Designing a minibinder for a DUF72 domain-containing protein

How does a small protein hold on to a surface where acidic side chains surround aromatic rings and prolines? Covering nonpolar groups is generally favorable, but charges stripped of water need new partners. This is the problem posed by a site on the DUF72 domain-containing protein from an endosymbiont of Galathealinum brachiosum.

Target sequence: MIHDKTIRVGACDWDHAHWQGSFYPDDLPVDWRLTYYANEYSAVLVPESKWRSKEADFEQWADDVPEGFRFYFLTSRADEEDGSVVSLVNIYLGDMFAGFVQPEGNDQVDLIHFESKSLREWKGWLQEADSKVVFLTDENPGIKQLSEFQSLVQLMGL

Starting binder, 93 residues: RRTFLRLTFHIDDGGDVETFIVDMDYNEAEGTVRVTIFDADGNLLASKTVPVGSLSEDVRRVKFNFPRPNRKTRRLTRRVQKMLYIFQHYLRR

Predicted starting complex, target first:
Amino acid sequence: MIHDKTIRVGACDWDHAHWQGSFYPDDLPVDWRLTYYANEYSAVLVPESKWRSKEADFEQWADDVPEGFRFYFLTSRADEEDGSVVSLVNIYLGDMFAGFVQPEGNDQVDLIHFESKSLREWKGWLQEADSKVVFLTDENPGIKQLSEFQSLVQLMGL
Amino acid sequence: RRTFLRLTFHIDDGGDVETFIVDMDYNEAEGTVRVTIFDADGNLLASKTVPVGSLSEDVRRVKFNFPRPNRKTRRLTRRVQKMLYIFQHYLRR
């Protein structure tokens, strides 16, 4: 099959304080970060501690994002998810829930460290990629790196 | 750069889903955004004009006079506030 599909680009988590004053306007409330993020990127990788937290509010997350947005949940466990969490996810996220992802990724989800390659190398990588979504998982993700990768994907028509 | 944004919201209240259409129309000469809210049939429900440059705390105070205010219109208002803030910020880029 010819590679003319759309690739989603996203980060791990939306709740980054160091994005305040750059990607997030200075006066953006913390509880509006997800909505702001979801208007620029169509997927997010949710850290395990975040979706397992008692503070996780799947109904509010669904309400905060536009139609077509996708949530991926990072997990260290293969198939041993708490049935009560899965039930809540199905009820409140529904089709917005795109699945659990282990740290190594899978055939549809690539987790990358943007700093590990030059832009020329990323271009070559993208030409052969078969993934539907790419998450930048650098430890302290810079919004500039995320923006540069997204622009590269768009320029390539992917 | 955009000067007009049309949004569609599907507000779900216990399985009862209502659809709203929201227009945000930037008037550069006045420095304002007019927010206009319609039901799914295109009937006007509410309208309000807000100055560009409002801080998030001011945007959170924006309210609309709906003919029949309810839980769905309150949820819509909160989502519209977030998008109004985002639209205004986009205009300043």

Every structure and every effect on binding described here is computed rather than measured. Each variant edits the current lead, the best design so far. Edited residues belong to the binder, and their contact partners to the target.

Variant 1. In the binder's second helix, Met83 rests against the target's Asn39, and Ile86 against Thr35, Tyr36 and Asn39. What do Met83Gln and Ile86Val do? Result: The variant is predicted to bind better and becomes the current lead. Gln83 hydrogen-bonds to Asn39, while Val86 keeps Tyr36 and Asn39. The binder's Gln81 now reaches Trp32, and its Tyr85 reaches Tyr36. Amide pairing and a closer fit may both help, but neither edit is isolated.

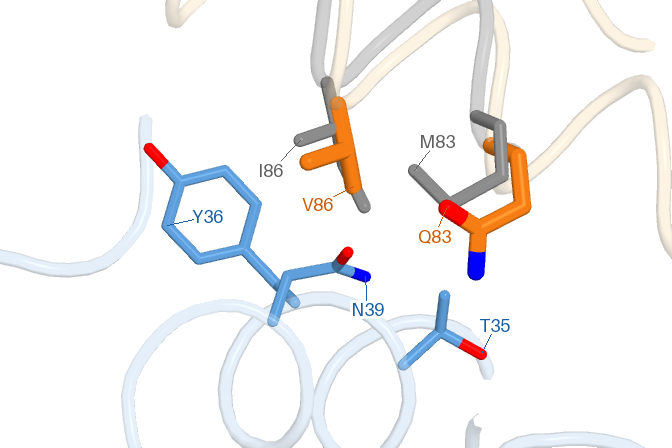
Ile86Val and Met83Gln beside Thr35, Tyr36 and Asn39, with old side chains gray, new ones orange and target residues blue. In every panel, a dashed line is a polar contact in that particular model; only those that persist from model to model count as bonds in the text.

Variant 2. Loop residue Leu55 touches Asp27. Ser56, in the first helix, hydrogen-bonds to Asp27 and touches Pro29 and Trp32, while Tyr90, in the second, hydrogen-bonds to Glu40. How do Leu55Asn, Ser56Ala and Tyr90Lys fare? Result: Predicted binding is about the same, so the lead stays. Asn55 only grazes Asp27, Ala56 keeps just its own backbone's hydrogen bond to it, and Lys90 forms a salt bridge with Glu40. Gains and losses may cancel.

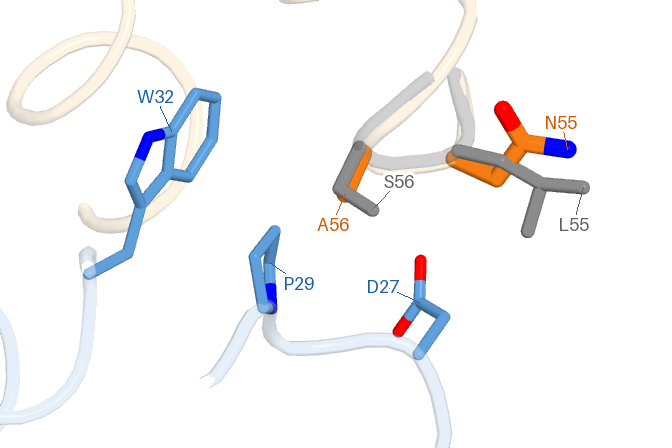
Ser56Ala and Leu55Asn with the target's Asp27, Pro29 and Trp32.

Variant 3. Arg60, in the first helix, lies against Pro29 and Trp32 and pairs with Asp31. Arg79, in the second, bonds to both the carboxylate and the backbone of Asp63. What follows from Arg60Lys and Arg79Gln? Result: The edits are predicted to be tolerated but are not kept. Lys60 touches only Trp32, and Gln79 simply rests on Asp63, suggesting that neither salt bridge is essential.

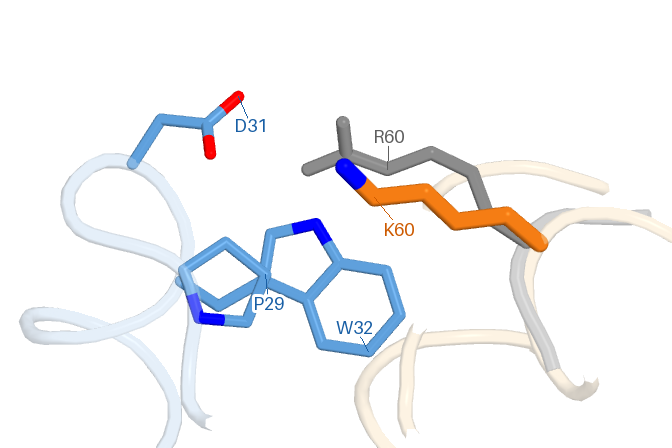
Arg60Lys with the target's Pro29, Asp31 and Trp32.

Variant 4. On the second helix, Arg75 pairs with Glu59 and Asp63. Tyr85 nestles among Pro25, Asp27, Leu28, Trp32 and Tyr36, hydrogen-bonding to Asp27. What about Arg75Lys with Tyr85Ile? Result: The variant scores far below the current lead. No reliable bound arrangement emerges. Since lysine keeps the charge, the likelier cause is that isoleucine cannot fill the ring's space.

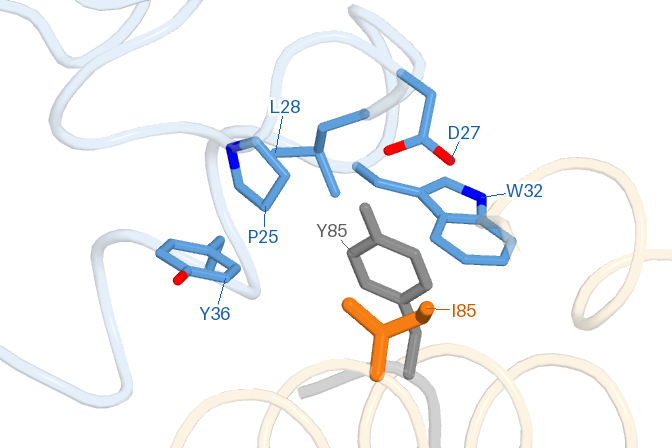
Tyr85Ile with the target's Pro25, Asp27, Leu28, Trp32 and Tyr36.

Variant 5. Gln83 hydrogen-bonds to Asn39, and His89, farther along the helix, touches Pro25 and Tyr36. How do Gln83Leu and His89Asn compare? Result: They score level with the current lead, which stays. Asn89 nearly loses both contacts, while Leu83 and the binder's Val86 meet Thr35. New packing may offset the losses.

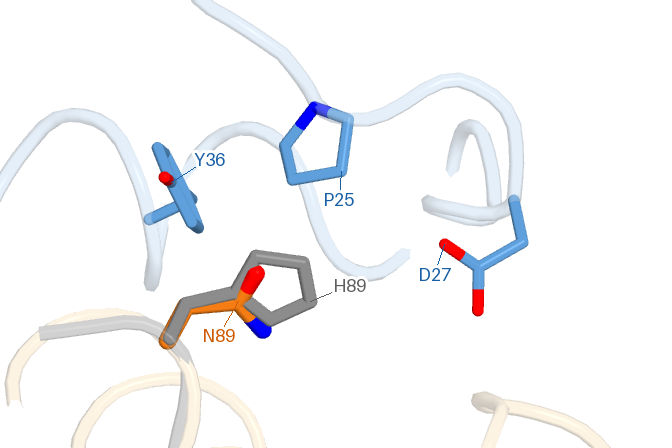
His89Asn with the target's Pro25, Asp27 and Tyr36.

Variant 6. His10, in the first strand, only brushes Glu67, while Arg79 grips Asp63. What happens with His10Gln and Arg79Gln? Result: The calculation shows no clear preference, and neither edit is kept. Gln10 has no lasting partner, and Gln79 again just rests on Asp63. The binder's Arg71 gains a salt bridge with Glu59 and its Arg75 packs against that residue, perhaps compensating.

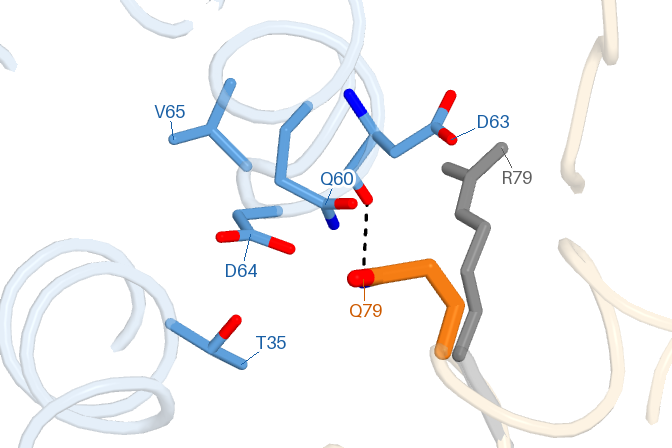
Arg79Gln with the target's Gln60, Asp63 and Asp64.

Variant 7. Ser56 hydrogen-bonds to Asp27 and Tyr90 to Glu40, while Val80, in the second helix, has no regular target partner. What do Ser56Ala, Val80Thr and Tyr90Lys bring? Result: Predicted binding is stronger, and all three enter the current lead. Ala56 keeps the packing and its backbone's bond to Asp27, Lys90 bonds to the backbone of Asn39, and Thr80 remains unpartnered. Compared with variant 2, retaining Leu55 or adding Thr80 may matter, but the contacts do not settle which.

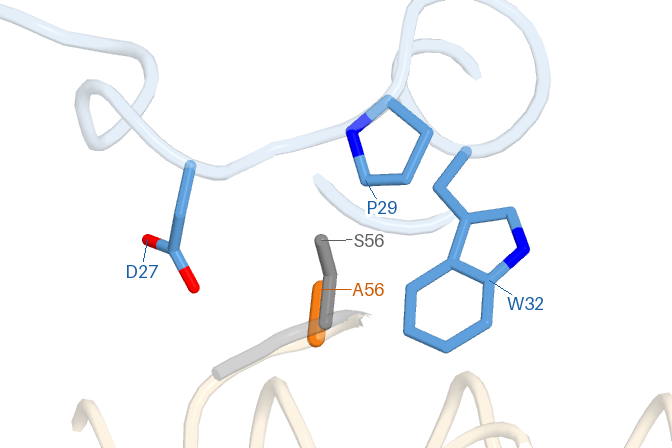
Ser56Ala with the target's Asp27, Pro29 and Trp32.

Variant 8. Val86 sits against Tyr36 and Asn39, and the terminal Arg93 has no persistent contact in this lead. What is the effect of Val86Gln and Arg93Tyr? Result: Predicted binding hardly changes, so the lead stands. Gln86 adds hydrogen bonds to Asn39 and Glu40, Tyr93 stays free, and the binder's Tyr85 loses Tyr36. The new bonds may only repay lost packing and displaced water.

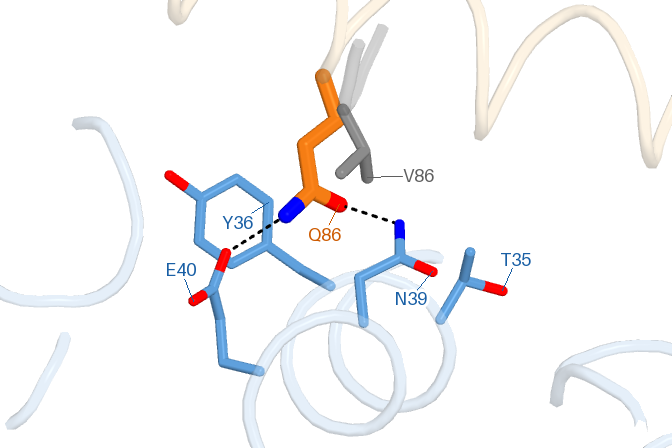
Val86Gln with the target's Thr35, Tyr36, Asn39 and Glu40.

Variant 9. Leu55 touches Asp27, and Arg79 bonds to Asp63. Where do Leu55Asn and Arg79Leu leave the design? Result: It is predicted to bind worse. Asn55 scarcely reaches Asp27, and Leu79 meets Asp63 without polar bonds, although the binder's Arg75 gains packing on Glu59. Unlike glutamine, leucine may crowd the carboxylate with a purely nonpolar group, though Asn55 could share the blame.

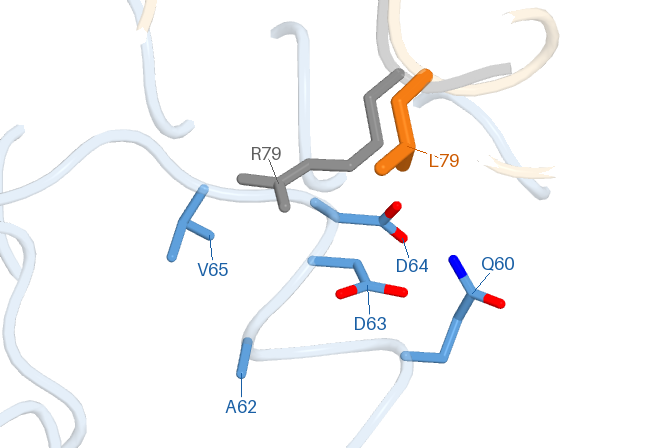
Arg79Leu with the target's Gln60, Asp63 and Asp64.

Variant 10. Tyr85 hydrogen-bonds to Asp27 and Lys90 to the Asn39 backbone, while Arg93 is free. What comes of Tyr85Phe, Lys90Asn and Arg93Asn? Result: The set is disfavored by the calculation. Phe85 keeps most ring contacts but loses Tyr36 and the Asp27 bond. Neither asparagine holds the target, and the binder's Leu55 leaves Asp27. Either missing hydrogen bond could contribute.

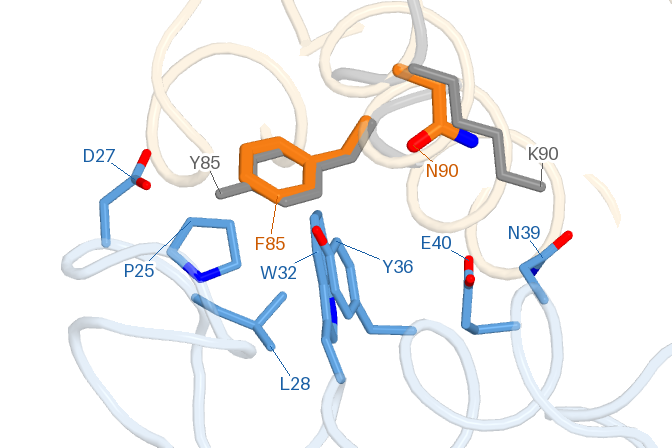
Tyr85Phe and Lys90Asn with target residues including Asp27, Trp32, Tyr36 and Asn39.

Variant 11. Arg75 pairs with Glu59 and Asp63, and Gln81, on the same helix, touches Trp32. How does the design respond to Arg75Asn and Gln81Trp? Result: The pair is predicted to be tolerated, without replacing the lead. Asn75 hydrogen-bonds to Asp63, and Trp81 lies against Trp32. Either the charge is dispensable or the larger ring makes up for it.

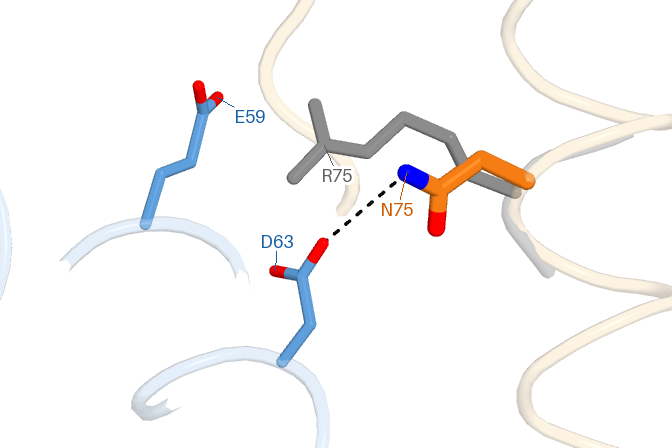
Arg75Asn with the target's Glu59 and Asp63.

Variant 12. Lys82, within the second helix, runs along Trp32 and Thr35 and pairs with Asp64. Val86 touches Tyr36 and Asn39, and Arg93 is free. What do Lys82Pro, Val86Ile and Arg93Gly do? Result: They are predicted to be severely damaging. The binder can no longer be placed with confidence. Proline is the main suspect, since it removes the charge and disrupts helices, whereas Ile86 fits in the starting design.

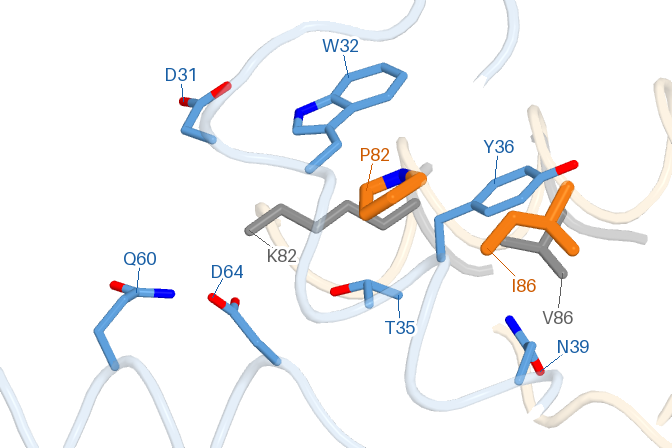
Lys82Pro and Val86Ile with target residues including Trp32, Thr35, Tyr36 and Asp64.

Variant 13. Arg79 pairs with Asp63, and Gln83 bonds to Asn39. What about Arg79His and Gln83Trp? Result: Predicted binding is weaker. His79 hydrogen-bonds to Asp63 without a salt bridge, and Trp83 spreads over Thr35, Asn39, Val65 and Pro66. The binder's Val86 gains Thr35, but its Tyr85 loses Tyr36. The bulky indole may disturb the helix's fit despite touching more of the target.

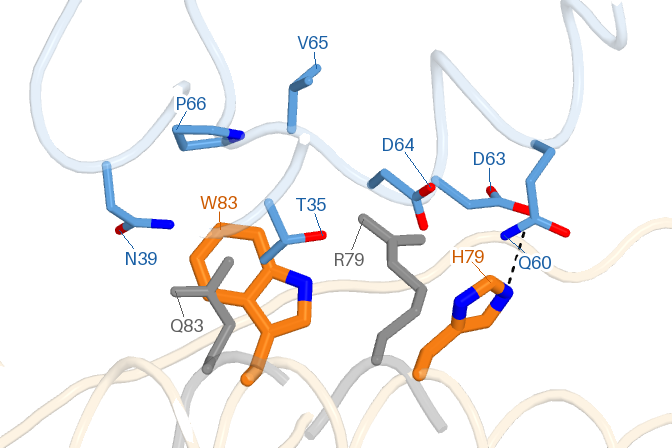
Gln83Trp and Arg79His with target residues including Thr35, Asn39, Asp63, Val65 and Pro66.

Variant 14. Leu55 touches Asp27, while Arg60 and Lys82 both lie against Trp32 and pair with Asp31 and Asp64, respectively. How do Leu55Lys, Arg60Tyr and Lys82Met fare? Result: The variant is predicted to bind far worse. Lys55 finds no stable partner, Tyr60 touches only Trp32, and Met82 contacts Leu28, Trp32, Thr35 and Tyr36. The binder shifts: its Arg78 takes up Trp32 and Asp64, but its Ala56 loses the Asp27 bond, Val59 leaves Trp32, and Arg75 loses the Asp63 bridge. Removing two positive charges from among the acids plausibly drives this rearrangement.

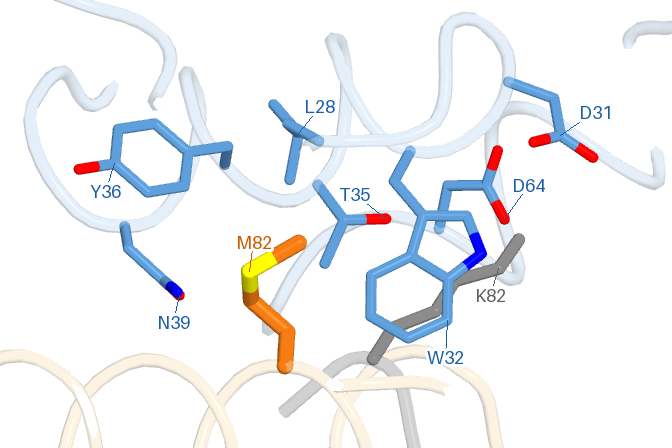
Lys82Met with the target's Leu28, Trp32, Thr35, Tyr36 and Asp64.

Variant 15. Arg60 pairs with Asp31, and Gln83 bonds to Asn39. What follows from Arg60Glu and Gln83His? Result: The calculation strongly disfavors them. It yields no dependable complex. Repulsion between Glu60 and the target's Asp31 is a likely cause, though His83 may contribute.

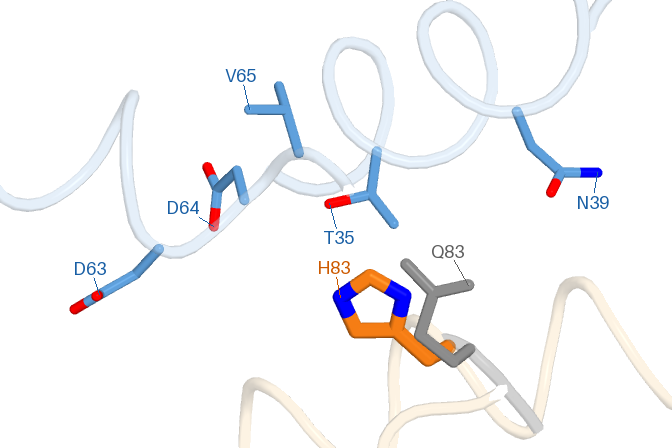
Gln83His with the target's Thr35, Asn39 and Val65.

The best design is variant 7, which carries Ser56Ala, Val80Thr, Met83Gln, Ile86Val and Tyr90Lys. It is predicted to bind better than the start, with a confidently modelled interface.

Final sequence: RRTFLRLTFHIDDGGDVETFIVDMDYNEAEGTVRVTIFDADGNLLASKTVPVGSLAEDVRRVKFNFPRPNRKTRRLTRRTQKQLYVFQHKLRR

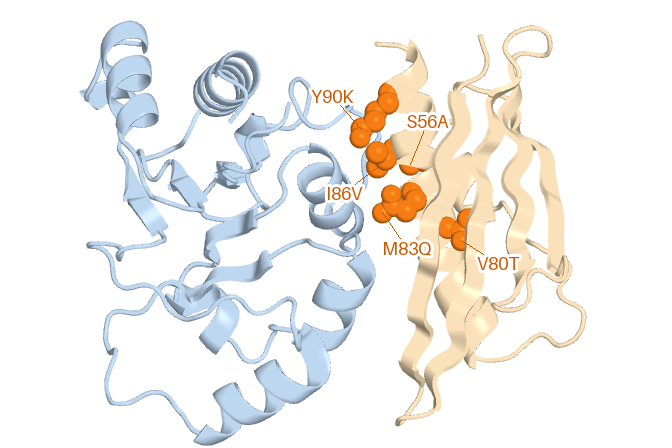
The final complex, with the target pale blue, the binder pale orange and side chains that differ from the start as orange spheres.

What does this target want? All edits come in groups, so preferences at single positions are inferences. The predictions favor tyrosine at binder position 85, filling the patch around the target's Trp32 and bonding to Asp27, along with long, positive side chains at 60 and 82 near Asp31 and Asp64. Position 79 suits arginine or glutamine, while 75 appears able to give up its charge.

Around that core, the favored binder combines Leu55 and Ala56 near the target's Asp27 with Gln83, Val86 and Lys90 near its Asn39. The predictions argue against sets of edits that remove the ring or hydroxyl at 85, remove or reverse the charges at 60 and 82, put proline in the second helix, or place leucine or histidine at 79 or an aromatic ring at 83.